Interviewer: Our target is the pyrroloquinoline quinone biosynthesis peptide chaperone PqqD: MTPLSASDILVRPTWARLKHCEIRGQWVLLVPEQVLYPCPTTVEVLERLAAPTRYGAVIDALADEYDAPVDVIEADLSPLVMGLVEQGYVRRVDA

The starting binder is a nanobody: EVQLVESGGGLVQPGGSLTLSCAASGFTVSSRAMAWYRQAPGKKRELVAGISAYGMTKYADSVKGRFTISRDNAKNSVYLQMNSLRAEDTAVYYCAASRSKRLSRSLDDYYWGQGTLVTVSS

A model of the two together, with the target as the first chain:
């Protein structure tokens, strides 16, 4: 598995649907035959990947919104995003 | 109609604790970014703590480790637990609801409650 780079373009496939459940007040990821309950950080990432997006831009947006250093955000996101790629819920786009 | 009603303010000694509550109506608290701001006399209204609709939190540096924002979706309420209070925490505290799912630096992007006074006095 190639390590993530800030220049990678990432997208959540259209069949992986991120939805807010008003009844439970929870975010869910609807995939074929499963409902997943991602953590807040994962929801933030998935929401930003509805269209092809540079990974570095996701890091920068979260660092800005939460007043956190870019290297801290990257360290938190990298294992999470690599897991999503391995599971097929996020895809690297060949540029 | 969006309404926010704060409660729980009062007089407390330094080192004490206080819990502020914000009851929301007209929207579901999990559908918007929610925040606590405070304003001391002669000072600008400043962010204390925020929680995005996605559940991510942020805190002003001056309150990190002492204050905790939380929400209870069943009661449609947001809370601020304030521990180890200091004199400089004295202010009117406001509950705020963003027009969006993300926290904003613009005060114009929020609906506001009327505020609850917290006084920390030795």
């Amino acid at each position: 598995m190639t390590p993530l780079s800030a220049s990678d373009i990432l997208v959540r496939p259209t069949w992986a649907r991120l939805k807010h459940c008003e009844i439970r007040g929870q975010w869910v990821l609807l995939v074929p035959e499963q409902v997943l309950y991602p953590c807040p950080t994962t929801v933030e990432v998935l929401e930003r990947l509805a269209a092809p997006t540079r990974y570095g831009a996701v890091i920068d947006a979260l660092a800005d919104e939460y007043d956190a250093p870019v290297d801290v955000i990257e360290a938190d996101l990298s294992p999470l995003v690599m897991g999503l790629v391995e599971q097929g819920y996020v895809r690297r786009v060949d540029a | 109609e969006v309404q926010l009603v704060e409660s729980g303010g009062g007089l407390v000694q330094p080192g004490g604790s206080l819990t502020l509550s914000c009851a929301a109506s007209g929207f579901t608290v999990s559908s918007r970014a929610m925040a606590w701001y405070r304003q001391a006399p002669g000072k600008k209204r400043e962010l204390v703590a925020g929680i995005s609709a996605y559940g991510m939190t942020k805190y002003a540096d001056s309150v990190k480790g002492r204050f905790t924002i939380s929400r209870d979706n069943a009661k449609n309420s947001v809370y601020l637990q304030m521990n180890s209070l200091r004199a400089e925490d004295t202010a009117v505290y406001y509950c705020a609801a963003s027009r969006s799912k993300r926290l904003s630096r613009s005060l114009d992007d929020y609906y506001w409650g009327q505020g609850t006074l917290v006084t920390v006095s030795s």

How does it sit?

Designer: With each chain numbered sequentially, CDR1 meets target H20, E22 and G25. CDR2 covers target W27 and the helix from P40 to E47, and joins CDR3 against the target's acidic stretch from D64 to D67. All structures and binding effects here are computed and would need confirming by experiment.

Interviewer: Binder R105 forms salt bridges with target D64 and D67 and hydrogen-bonds to D64's backbone. Does binding get worse or better with R105->H?

Designer: Better, the prediction says, so this candidate becomes the current lead. Histidine keeps only the backbone bond, suggesting those salt bridges are dispensable. Binder R102 loses its bridge to target E65 but settles against target R48, while binder L103 gains packing with E65.

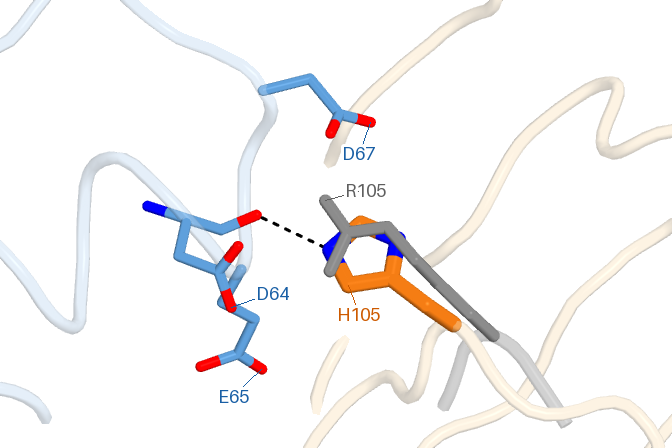
R105->H, with the old side chain gray, the new one orange, and target D64, E65 and D67 blue. Only one of the repeated predictions is pictured each time, with dashes for its possible hydrogen bonds; a bond that most other predictions lack is treated as absent in the text.

Interviewer: Binder K58 bonds to target E65's backbone, rests on Y66 and pairs with D67. K58->Y: good idea or bad?

Designer: Bad idea; predicted binding drops sharply. Tyrosine lies against target Y66 and D67, but loses the salt bridge and backbone bond, which packing probably cannot replace.

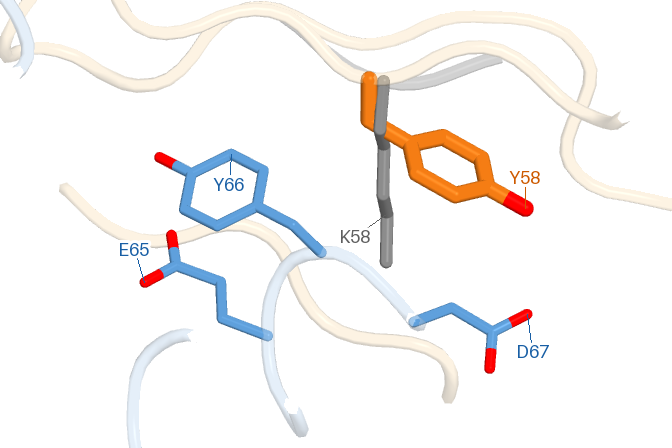
K58->Y beside target E65, Y66 and D67.

Interviewer: Binder M56 nestles among target P40, T41, E44 and Y66. Describe the effect of M56->W.

Designer: Predicted affinity falls steeply, and no reliable pose emerges. A rigid indole may not fit where flexible methionine does.

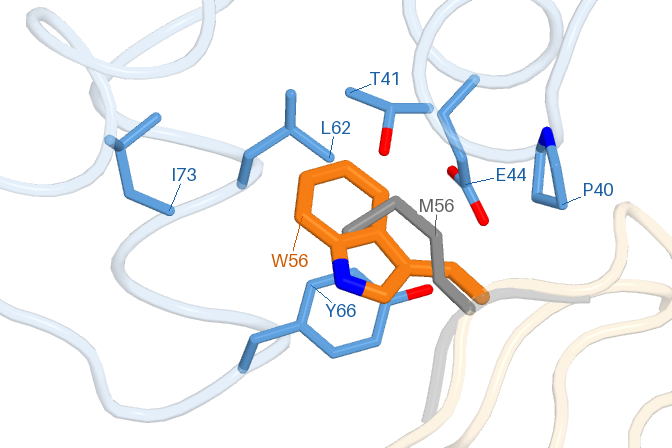
M56->W with target residues including P40, T41, E44 and Y66.

Interviewer: Binder S52 hydrogen-bonds to target E44 and Y66. What's the outcome of S52->K?

Designer: A large predicted reduction, with the binder's placement uncertain. Despite the nearby acids, lysine may simply be too long.

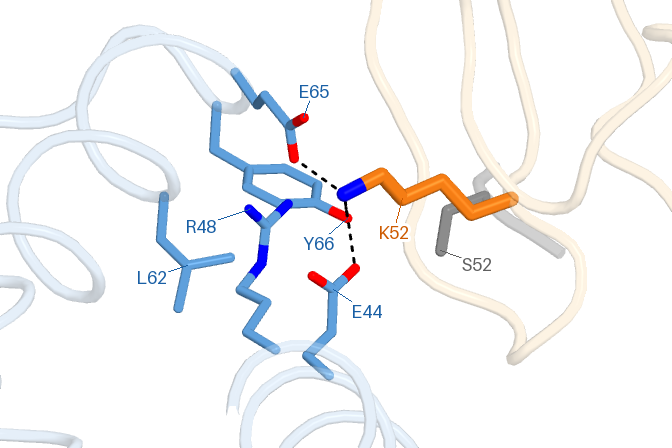
S52->K with target residues including E44, E65 and Y66.

Interviewer: Binder Y54 touches target W27, V43, E44 and E47, binder M56 sits by target P40 and Y66, and binder R102 pairs with target E47. Worse or better with Y54->F, M56->P and R102->G?

Designer: Much worse, by prediction, and without a dependable pose. Lost polar contacts or an altered loop shape could be responsible, but no single replacement can be blamed.

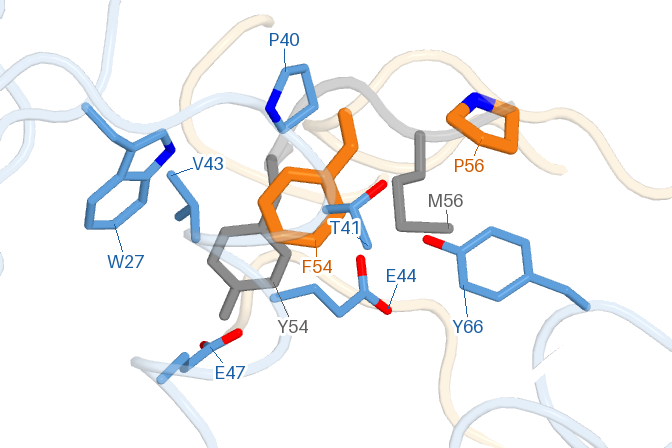
Y54->F and M56->P with target residues including W27, P40, E47 and Y66.

Interviewer: Binder S30 bonds to target H20, while binder S52 and M56 both meet target E44 and Y66. Are S30->A, S52->G and M56->D a good idea?

Designer: A bad one; modelled binding drops heavily and the pose is unresolved. Two hydroxyls disappear, and target E44 may repel the aspartate.

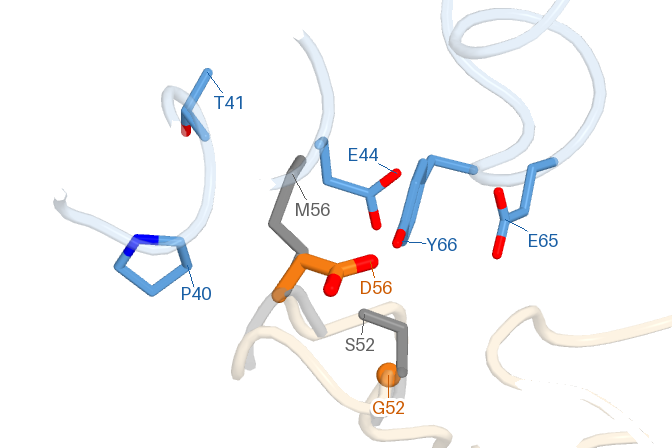
M56->D and S52->G laid onto the earlier design's pose, near target P40, T41, E44 and Y66.

Interviewer: Binder S31 grazes target H20 and E22, binder A53's backbone bonds to target W27, and binder K58 pairs with target D67. Describe the effect of S31->R, A53->M and K58->T.

Designer: Predicted affinity falls far, leaving no trustworthy pose. Losing lysine's salt bridge may contribute, though the effects cannot be separated.

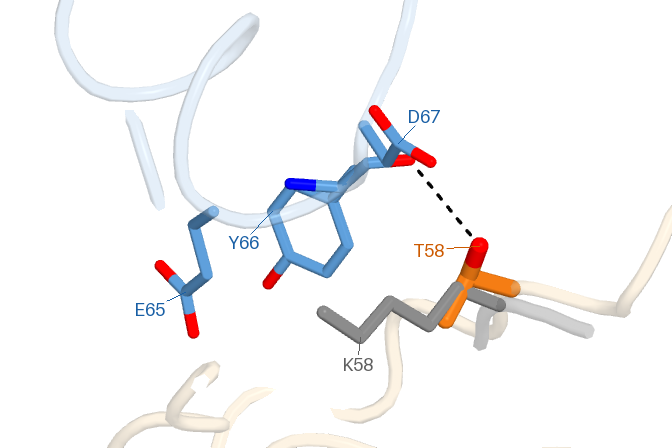
K58->T beside target E65, Y66 and D67.

Interviewer: What's the outcome of A53->I alone, at that backbone contact with target W27?

Designer: A large predicted reduction. Isoleucine keeps the bond and leans on W27, while binder K101 loses its own packing there. The added bulk may unsettle neighbours, despite new salt bridges from CDR3.

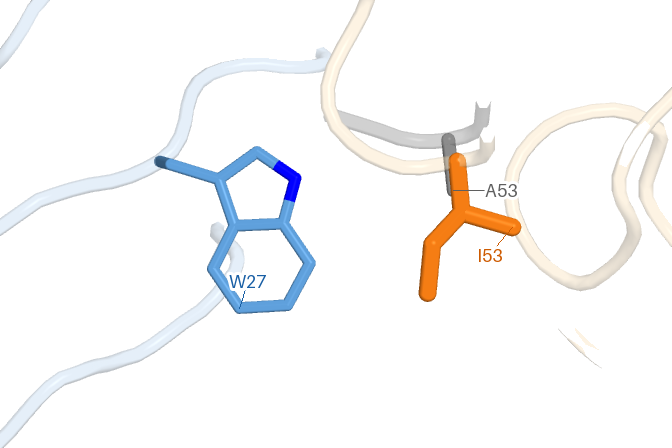
A53->I beside target W27.

Interviewer: And A53->Y, at the same spot by target W27: worse or better?

Designer: Much worse, as modelled. Tyrosine touches target W27 and bonds to H20, but binder S52 and Y54 lose their bonds to target E44 and E47, and binder K101 again leaves W27. Crowding seems likely.

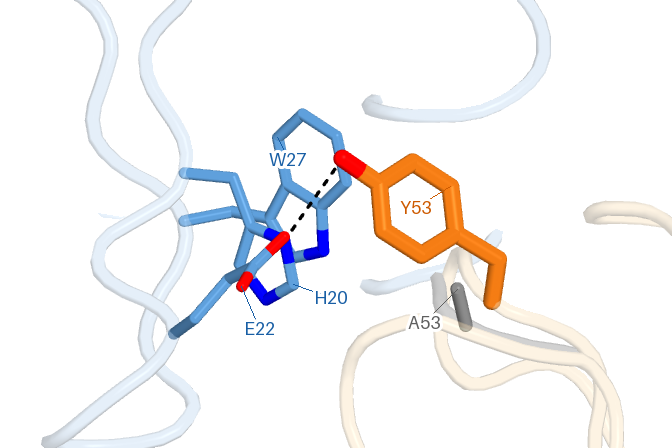
A53->Y with target H20, E22 and W27.

Interviewer: Back to binder K58, which spans target E65 to D67. K58->V: good idea or bad?

Designer: Bad; expected binding drops sharply. Valine retains only the contact with target Y66. Like tyrosine, it lacks the positively charged tip this site appears to need.

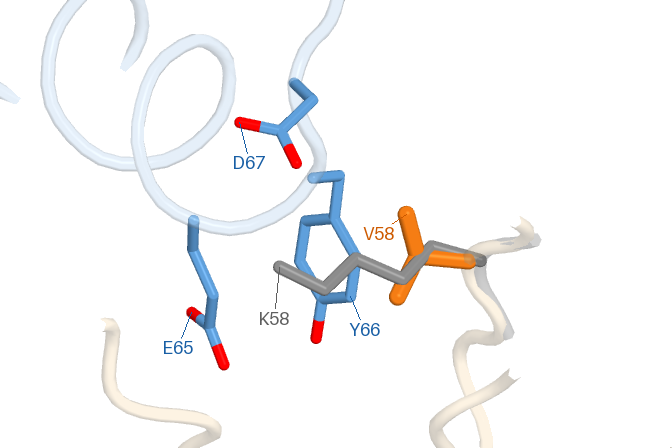
K58->V beside target E65, Y66 and D67.

Interviewer: Binder H105 bonds to target D64's backbone. Describe the change with H105->N.

Designer: Predicted affinity falls steeply. Asparagine only brushes target D64 and D67, and binder L103 loses its packing with target E65. The shorter side chain probably cannot reach the backbone.

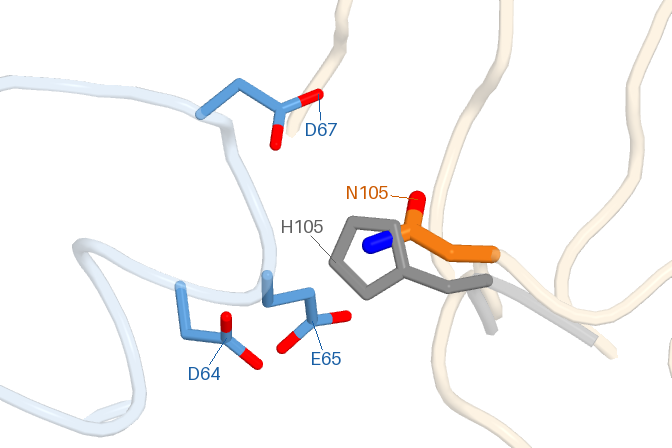
H105->N with target D64, E65 and D67.

Interviewer: What's the outcome of A53->W, where alanine's backbone holds target W27?

Designer: A large predicted reduction, with no settled pose. That fits the idea of limited room here.

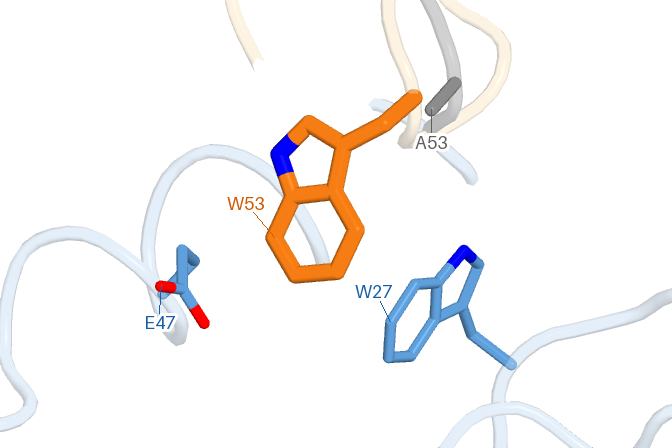
A53->W with target W27 and E47.

Interviewer: Is binding worse or better with A53->S, at that same W27 contact?

Designer: Better, by prediction, making this the current lead. Serine keeps the backbone bond and adds a side-chain bond to target W27, while binder T28 regains its starting bond to target E22. A hydroxyl seems small enough to help without crowding.

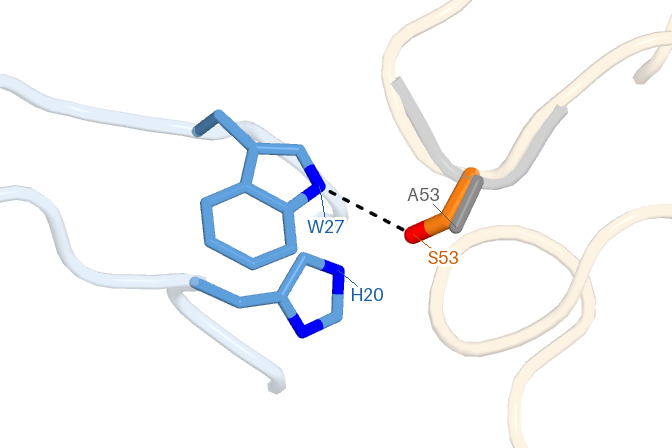
A53->S with target H20 and W27.

Interviewer: Binder S52 bonds to target E44 and Y66, binder Y54 covers target W27, V43, E44 and E47, and binder G55 skims target P40. S52->A, Y54->S and G55->A: good idea or bad?

Designer: Good idea; predicted affinity rises, and all three join the current lead. Binder A52 makes little contact, S54 touches target V43 and bonds to E44, and binder A55 rests on target P40. Binder K101 gains packing with target E47, although binder S53 loses its backbone bond. The loop may fit the helix more snugly, but no one replacement can take the credit.

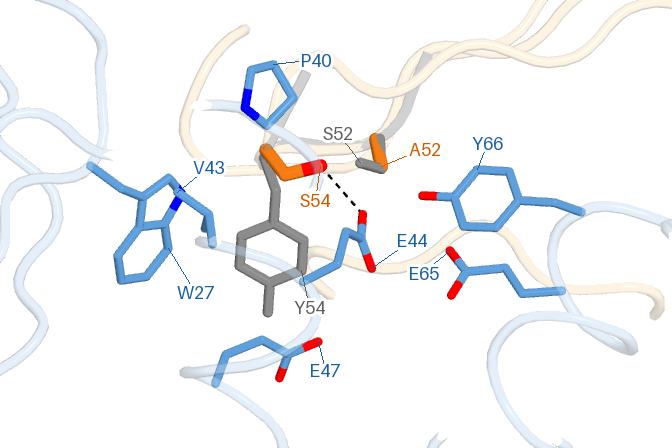
Y54->S and S52->A with target residues including W27, V43, E44 and Y66.

Interviewer: With binder S54 now against target V43 and E44, describe the effect of S54->I.

Designer: Predicted affinity falls greatly, and the pose becomes unreliable. Isoleucine's side chain cannot hydrogen-bond to the target's acids, as serine and tyrosine both do, which may explain it.

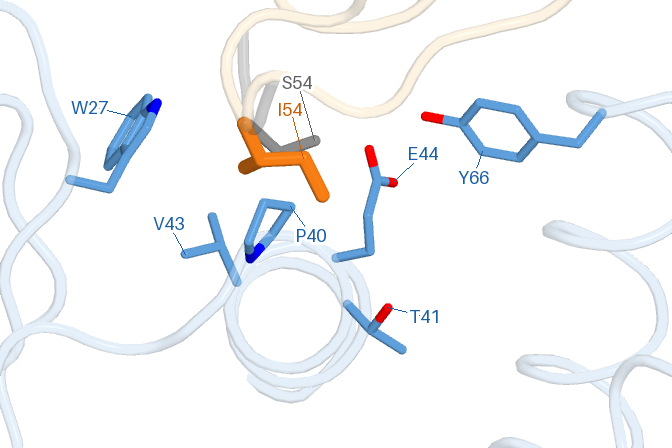
S54->I laid onto the earlier design's pose, near target W27, P40, V43 and E44.

Interviewer: Binder S30, S53 and K58 engage target H20, W27 and D67, respectively. What's the outcome of S30->G, S53->Y and K58->S?

Designer: A large predicted reduction, with no convincing pose. Bulk at 53 and the missing lysine are plausible causes, given the earlier single replacements.

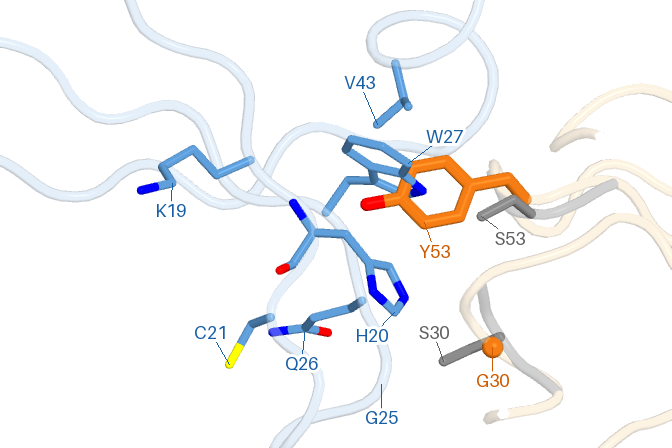
S53->Y and S30->G laid onto the earlier design's pose, near target H20, G25 and W27.

Interviewer: Which design comes out best overall?

Designer: The one carrying S52->A, A53->S, Y54->S, G55->A and R105->H. It is predicted to bind far better than the start, with a confidently modelled interface.

Its sequence is: EVQLVESGGGLVQPGGSLTLSCAASGFTVSSRAMAWYRQAPGKKRELVAGIASSAMTKYADSVKGRFTISRDNAKNSVYLQMNSLRAEDTAVYYCAASRSKRLSHSLDDYYWGQGTLVTVSS

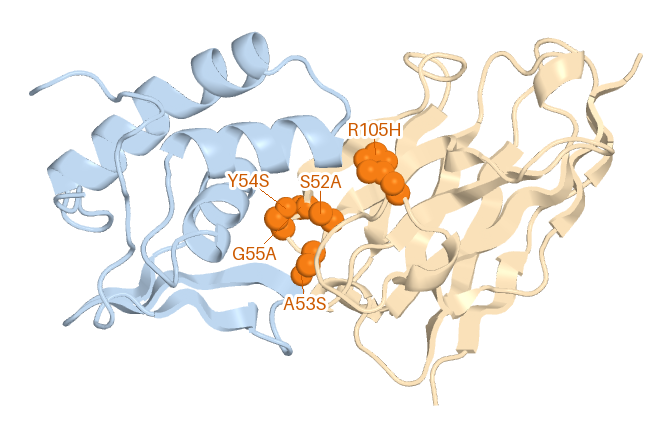
The final complex, with the target pale blue, the binder pale orange, and side chains that differ from the start as orange spheres.

Interviewer: So what does this target want from a binder?

Designer: The predictions favor small residues at binder positions 52 to 55, with serines at 53 and 54 bonding to target W27 and E44. They favor flexible methionine at 56 between the target helix and Y66, lysine at 58 for target D67 and E65's backbone, and histidine at 105 for target D64's backbone. Binder T28, S30, N73 and K101 to L103 also line the interface, though no candidate changes them individually.

The predictions argue against bulk at binder 53, isoleucine at 54, tryptophan at 56, asparagine at 105 and giving up K58. Nor does this acidic surface reward positive charge everywhere: modelled binding suffers with lysine at 52, and improves when arginine at 105 gives way to histidine.